Biochemist: What surface does this binder cover? The target is a DUF2190 family protein from an unclassified Bradyrhizobium, possibly just one domain of it.

Target: MRSMLSKGRNLTVPAITTAVVGGQAVKYGSLFGIIEADTAVGDDAVLVRNGVFSDQPKDTAAAWTFGDVIYWDDTAKKFTKTATNNLRVGYAVAAALQADTMGTVVLGVDTV

Starting minibinder, 64 residues: SMERIAELISKIIPAIQIANYFRDMANSGELDSKEEYEEAMSFYKEARKSLRKAIEALIEELNS

The predicted pose of the binder on its target:
Amino acid sequence: MRSMLSKGRNLTVPAITTAVVGGQAVKYGSLFGIIEADTAVGDDAVLVRNGVFSDQPKDTAAAWTFGDVIYWDDTAKKFTKTATNNLRVGYAVAAALQADTMGTVVLGVDTV
Amino acid sequence: SMERIAELISKIIPAIQIANYFRDMANSGELDSKEEYEEAMSFYKEARKSLRKAIEALIEELNS
């Protein structure tokens, strides 16, 4: 997983109930981020809330271009451009073809 | 058309937000390496390019 962190904050999610791997995007209730390192059931996971993340799962509904608004589909476990029923999480920062199954996102970008 | 104008405006705001994010990161003094600084600046430049393209397309649309 490639990550370039801003001054944002990581969160500790205690005693997780489903094992996760480093680089995995997860939604814990209203919290969203990228798992920092492989974490077993019962251990505390570190959730990285901002930065640039490559090789993230992308749905095949549309191509991405730089600056597209990106959402998380928690049912499909994929990033998407489809807004309906999905959590807004960031922006695409690299082009991806419609059929590509991976993409690059920046998470935690605040409006100024 | 007004729909095209709205679409182009909708591209401008994300480009600004992304550019600000990476400029602030590059200028923070908290990056650990020259490689990280150069990577942040590369994303900043890409966001500026996206912004310029959207603005140029908008001007062209308004002049048509």

Structural biologist: Its two helices lie across strands and loops bearing the target's Leu5, Val52, Phe66, Tyr91, Val93 and Val106. All structures and outcomes here are computed, with no experiment to confirm them. Each step mutates the binder's parent sequence, meaning the best design so far.

Biochemist: The first step puts alanine in place of Ser28, which touches the target's Lys7, plus lysine in place of Glu36 and aspartate in place of Glu39, neither a steady contact. How would you describe the predicted impact on binding?

Structural biologist: Negative, most likely. None of the new residues holds the target steadily. Losing the Lys7 contact or changing the charge may matter.

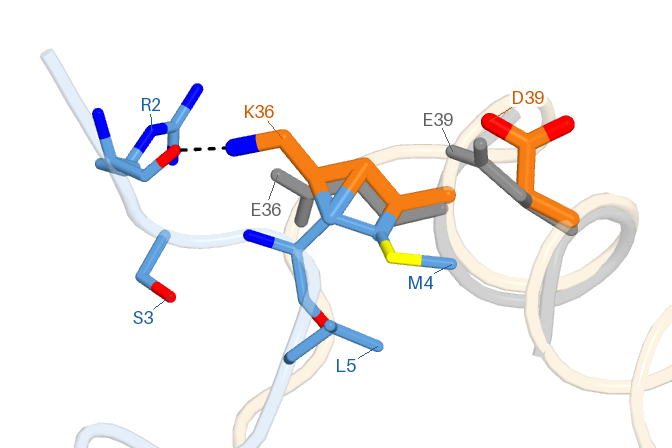
Lys36 and Asp39 near the target's Arg2, Met4 and Leu5, with old side chains gray, new ones orange and target residues blue. The close-ups each come from a single predicted structure, whose polar contacts are dashed; the text follows the consensus of the predictions, so the two can differ.

Biochemist: Ile18, on the first helix, rests against the target's Phe66 and Tyr91; Glu46, on the second, also meets Phe66. With valine in place of Ile18 and threonine in place of Glu46, would predicted binding get stronger?

Structural biologist: No, it would weaken sharply, and no reliable pose emerges. Both side chains shrink, perhaps leaving Phe66 poorly covered.

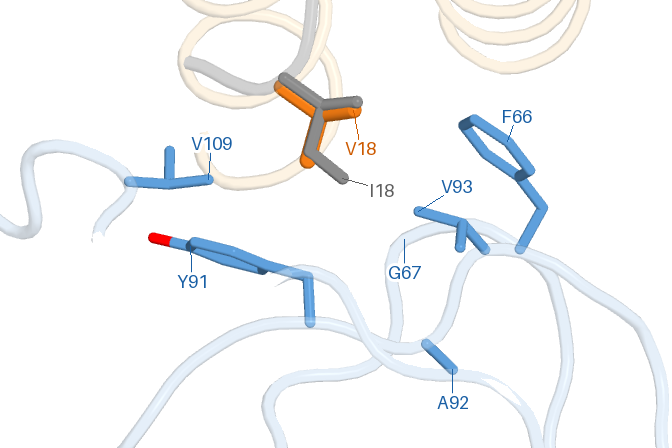
Valine in place of Ile18, near the target's Phe66 and Tyr91.

Biochemist: Take tyrosine in place of Ile18, phenylalanine in place of Glu46, and isoleucine in place of Phe22, which contacts the target's Val52 and Val106. Does this variant retain less predicted affinity?

Structural biologist: Yes, far less, again without a dependable pose. The new rings may crowd the target's Phe66, while isoleucine may underfill the space Phe22 occupies.

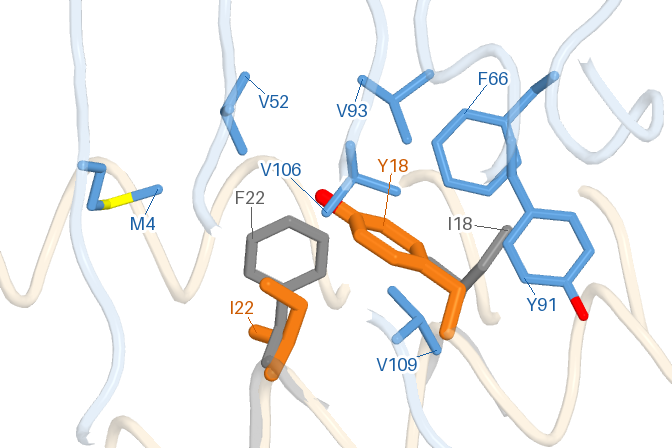
Tyr18 and Ile22 overlaid on the parent's pose, near the target's Val52, Phe66 and Tyr91.

Biochemist: Gln17 hydrogen-bonds to the target's Tyr91 and touches Thr111. Tyr21 bonds to the target's Gly51 backbone and lies against Val106 and Val109. With glutamate in place of Gln17 and methionine in place of Tyr21, is this a poorer binder in the model?

Structural biologist: Yes, much poorer. Glu17 keeps the Tyr91 bond and Met21 still reaches both valines, but the Gly51 bond disappears. I suspect the missing hydroxyl, though the added charge could contribute.

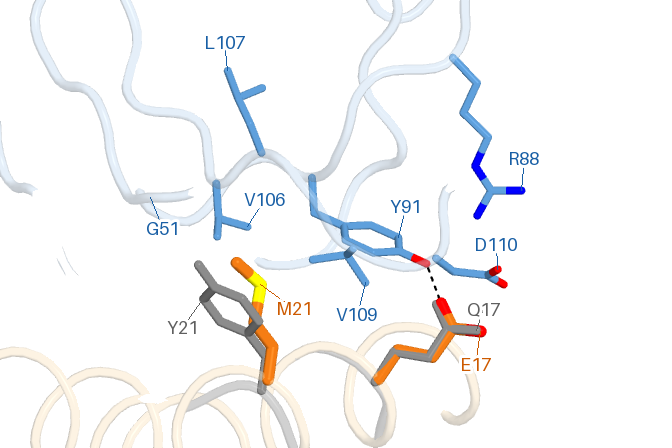
Met21 and Glu17 near the target's Gly51, Tyr91, Val106 and Val109.

Biochemist: Consider leucine in place of Ile18, tyrosine in place of Met25, which contacts the target's Leu5 and Ser6, and tyrosine in place of Glu30, a loop residue grazing the target's Lys7. Tell me if that compromises predicted binding.

Structural biologist: Yes, it does. Leu18 keeps its partners and adds the target's Val109, and the binder's Asp32 gains a salt bridge to Lys7. However, Tyr25 lets go of Ser6 and the binder's Tyr21 loses its Gly51 bond, which may outweigh those gains.

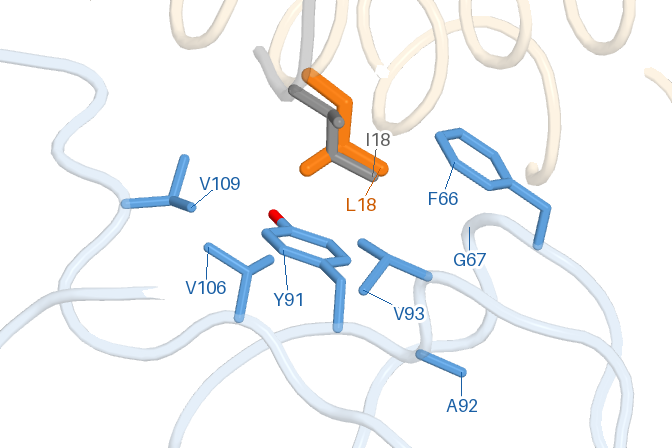
Leucine in place of Ile18, near the target's Phe66, Tyr91 and Val109.

Biochemist: What is the expected impact of leucine in place of Gln17, the partner of the target's Tyr91, with tyrosine in place of Phe43, which sits against the target's Val52 and Val93?

Structural biologist: Positive, most likely, and this becomes the parent sequence. Leu17 only brushes the target, so the Tyr91 hydrogen bond appears dispensable. Tyr43 keeps both valines and adds the target's Leu5. That wider coverage may help, though the mutations' effects cannot be separated.

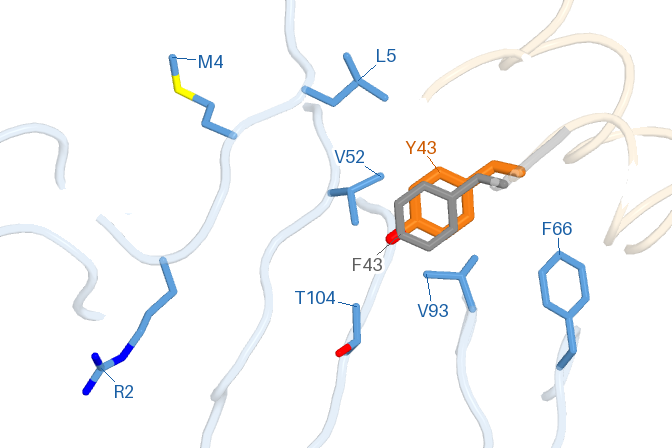
Tyrosine in place of Phe43, near the target's Leu5, Val52 and Val93.

Biochemist: If the binder carried lysine in place of that Tyr43, and lysine in place of Glu30 beside the target's Lys7, would modelled binding strengthen?

Structural biologist: No, it would weaken greatly, leaving no trustworthy pose. Lys43 would bring charge to a hydrophobic patch, and Lys30 might repel Lys7.

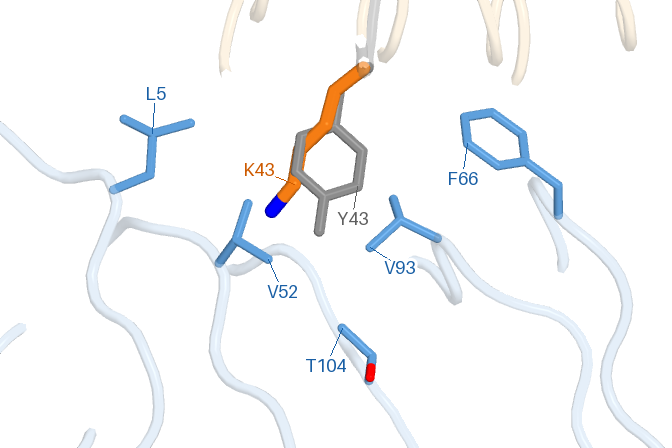
Lys43 overlaid on the parent's pose, near the target's Leu5, Val52 and Val93.

Biochemist: Glu46 and Ala47 both lean on the target's Phe66. With aspartate in place of Glu46 and serine in place of Ala47, is less affinity predicted?

Structural biologist: Yes, much less. Both still touch Phe66, so contacts alone don't explain it. Plausibly, short polar side chains offer the ring a poorer surface, and both are weaker helix formers.

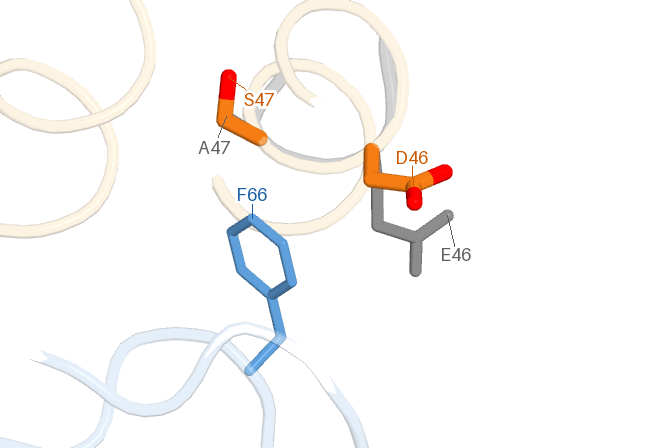
Asp46 and Ser47 beside the target's Phe66.

Biochemist: Glu36 contacts the target's Leu5 in this parent. Does phenylalanine in place of Glu36, with serine in place of Glu46 by the target's Phe66, make a poorer predicted binder?

Structural biologist: Yes, a poorer one. Ser46 still meets Phe66, but Phe36 merely skims the target's Arg2 and Met4. The binder's Phe22 and Met25 also lose Leu5, a possible cost that a new salt bridge from its Glu39 to Arg2 fails to offset.

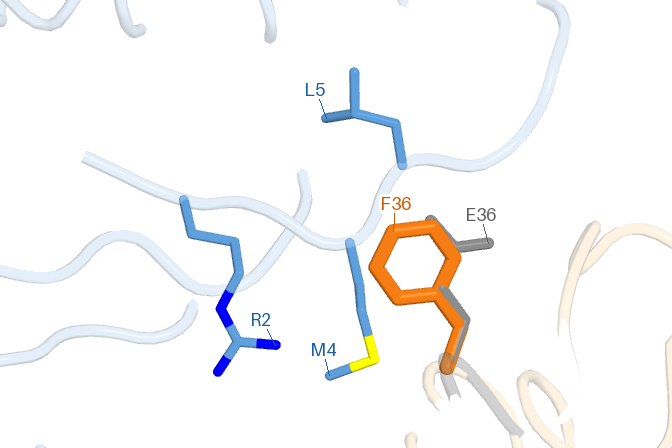
Phenylalanine in place of Glu36, near the target's Arg2, Met4 and Leu5.

Biochemist: Pro14 rests on the target's Tyr91, and Ser50 grazes its Phe66. Tell me if serine in place of Pro14, with threonine in place of Ser50, compromises modelled binding.

Structural biologist: It doesn't; it strengthens it, and both carry forward. Ser14 keeps Tyr91 and hydrogen-bonds to the target's Gly67 backbone, while the binder's Lys11 gains bonds to the target's Thr65 and Phe66 backbone. Thr50 sits more fully against Phe66. Removing proline may let the first helix settle against this edge.

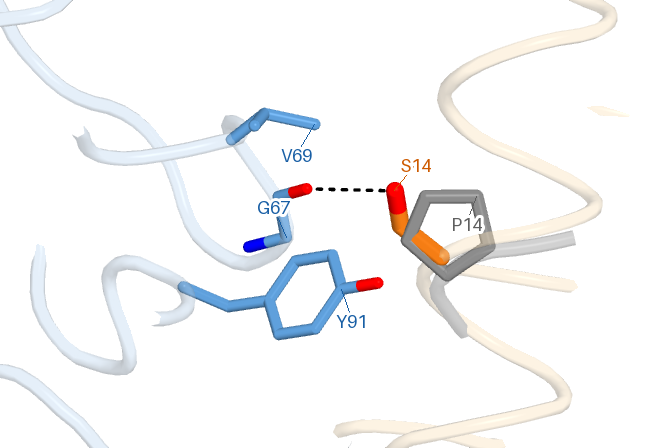
Serine in place of Pro14, near the target's Gly67 and Tyr91.

Biochemist: How would you describe the predicted effect of threonine in place of that Ser14, plus valine in place of Ala40, which lightly touches the target's Leu5?

Structural biologist: Negative, most likely. Val40 adds no contact. Thr14 keeps the target's Tyr91 but loses Gly67, and the binder's Lys11 loses its new bonds. Threonine's extra methyl may prevent the close approach serine allows.

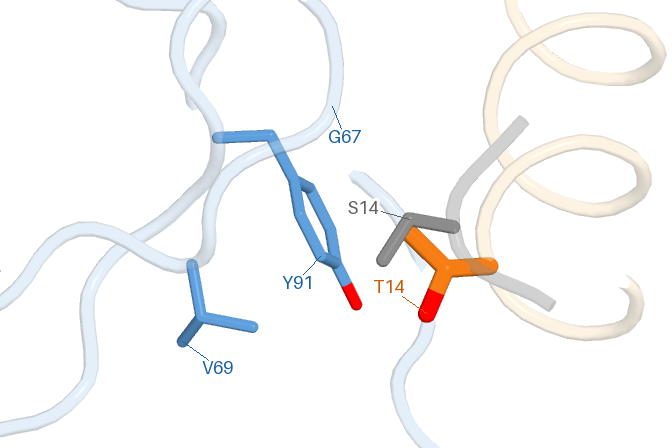
Threonine in place of Ser14, near the target's Gly67 and Tyr91.

Biochemist: Met25 lies against the target's Leu5, while Glu30 and Glu36 now just brush its Lys7 and Leu5, respectively. Would leucine in place of Met25, isoleucine in place of Glu30 and aspartate in place of Glu36 strengthen predicted binding?

Structural biologist: Yes, and all three join the parent sequence. Leu25 spans Leu5 and Lys7, Ile30 settles against Lys7, and Asp36 stays peripheral. The binder's Leu31 now reaches Leu5, and its Tyr21 touches Lys7 and bonds to the Leu5 backbone. The hydrophobic side chains probably cradle that lysine's hydrocarbon stem.

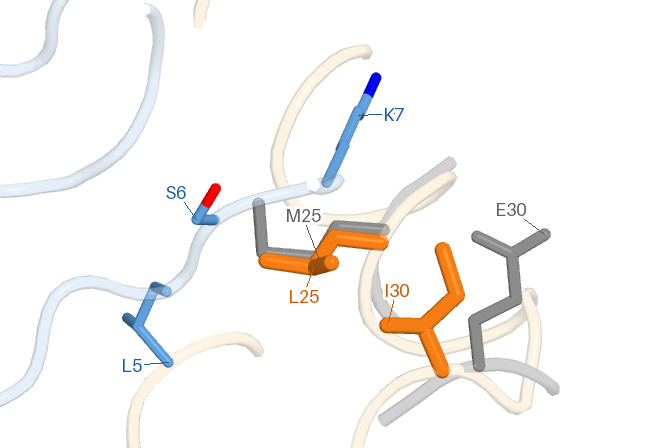
Leu25 and Ile30 near the target's Leu5, Ser6 and Lys7.

Biochemist: Suppose proline returns in place of Ser14, by the target's Gly67, with leucine in place of Glu39, now against the target's Leu5. Does the variant retain less computed affinity?

Structural biologist: Yes, it retains less, although Leu39 contacts the target's Met4 as well as Leu5. Pro14 touches only the target's Tyr91, and the binder's Lys11 again loses its hydrogen bonds, suggesting that they depend on serine.

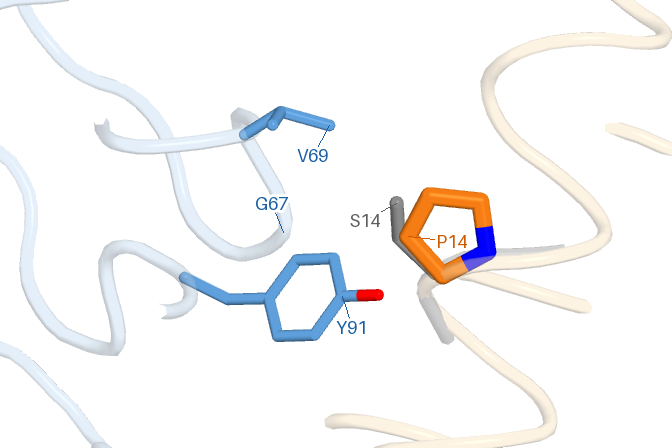
Proline in place of Ser14, near the target's Gly67 and Tyr91.

Biochemist: Leu17 now contacts the target's Thr111, Tyr21 bonds to its Leu5, Asn50 and Gly51, and Tyr43 covers its Leu5, Val52 and Val93. Do glutamine in place of Leu17, leucine in place of Tyr21 and phenylalanine in place of Tyr43 give a poorer predicted binder?

Structural biologist: Yes, far poorer. Gln17 regains the bond to the target's Tyr91, and Phe43 trades Leu5 for Met4. Leu21 loses all those hydrogen bonds and hardly reaches the target's Val106 and Val109. Since the other two mutations restore starting residues, losing Tyr21 is the likeliest main cause.

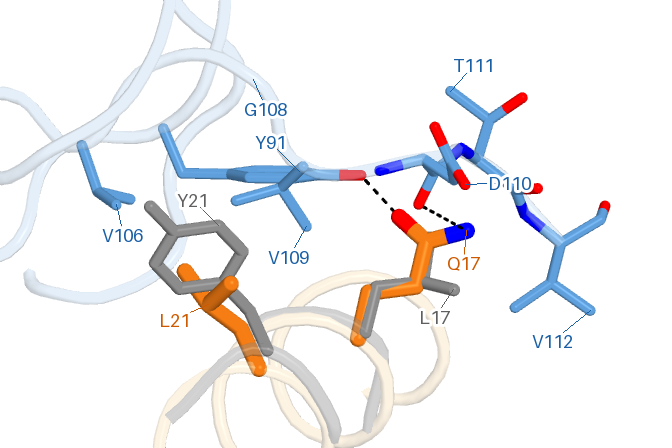
Leu21 and Gln17 near the target's Tyr91, Val106, Val109 and Thr111.

Biochemist: Tell me if predicted binding suffers with aspartate in place of Tyr43, over that same patch, and alanine in place of Thr50, against the target's Phe66.

Structural biologist: Yes, severely. Ala50 still meets Phe66, but Asp43 only skims the target's Val52 and Phe66, and the binder's Tyr21 loses the target's Leu5 and Lys7. As with lysine, a charge seems a poor substitute for the ring.

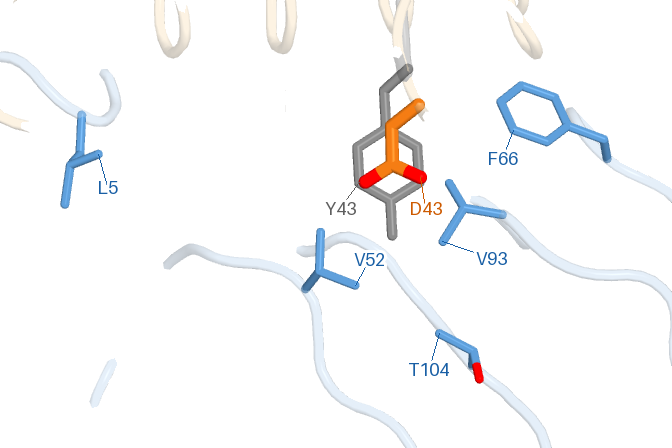
Aspartate in place of Tyr43, near the target's Leu5, Val52 and Val93.

Biochemist: Leu17, Ile18 and Ala40 border the target's Thr111, Phe66 and Leu5, respectively. What impact do you expect from serine in place of both Leu17 and Ile18, with phenylalanine in place of Ala40?

Structural biologist: Strongly negative, most likely, with no convincing pose. The serines remove hydrophobic surface, and Phe40 may be too bulky.

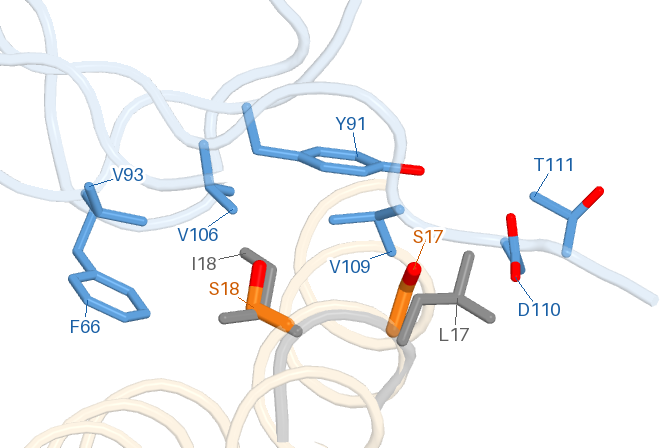
Ser17 and Ser18 overlaid on the parent's pose, near the target's Phe66, Tyr91 and Thr111.

Biochemist: With valine in place of Ile18, against the target's Phe66 and Tyr91, and proline in place of Ala40, near its Leu5, would modelled binding get stronger?

Structural biologist: No, it would weaken greatly. Val18 keeps both partners, but Pro40 has no steady contact, and the binder's Tyr21 loses the target's Leu5, Lys7 and Asn50. Proline may distort the second helix, though valine could share the blame.

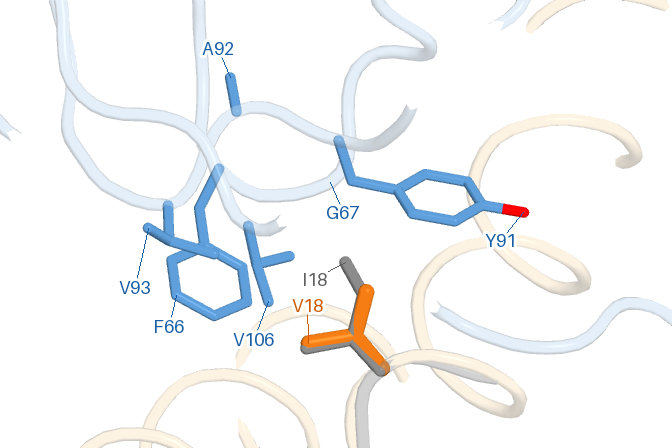
Valine in place of Ile18, near the target's Phe66, Tyr91 and Val93.

Biochemist: Which design comes out best overall?

Structural biologist: The one combining Ser14, Leu17, Leu25, Ile30, Asp36, Tyr43 and Thr50. It is predicted to bind far better than the start, with a confidently modelled interface.

Its sequence is: SMERIAELISKIISAILIANYFRDLANSGILDSKEDYEEAMSYYKEARKTLRKAIEALIEELNS

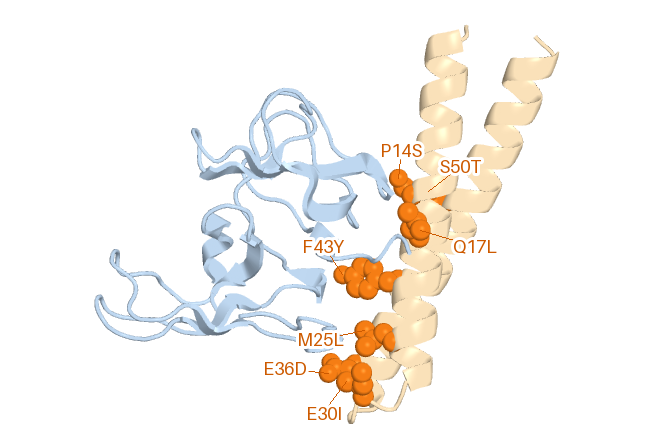
The final complex, target pale blue and binder pale orange, with side chains that differ from the start as orange spheres.

Biochemist: So what does this target want from a binder?

Structural biologist: The predictions favor a hydrophobic center edged with hydrogen bonds, although every step changes several residues, so individual roles are inferred. On the binder, they favor Ile18 against the target's Phe66 and Tyr91, and aromatic rings at 22 and 43 over its Leu5 and Val52. Tyr21 supplies both a ring and hydrogen bonds. Small, polar Ser14 and Lys11 engage the target's backbone at Phe66 and Gly67, with Lys11 also forming a salt bridge to its Asp68. Aliphatic side chains at 25 and 30 suit the target's Lys7, while Glu46, Ala47 and Thr50 line its Phe66.

The predictions argue against charge at binder position 43, methionine or leucine at 21, threonine or proline at 14, proline at 40, resizing Ile18 and shortening Glu46.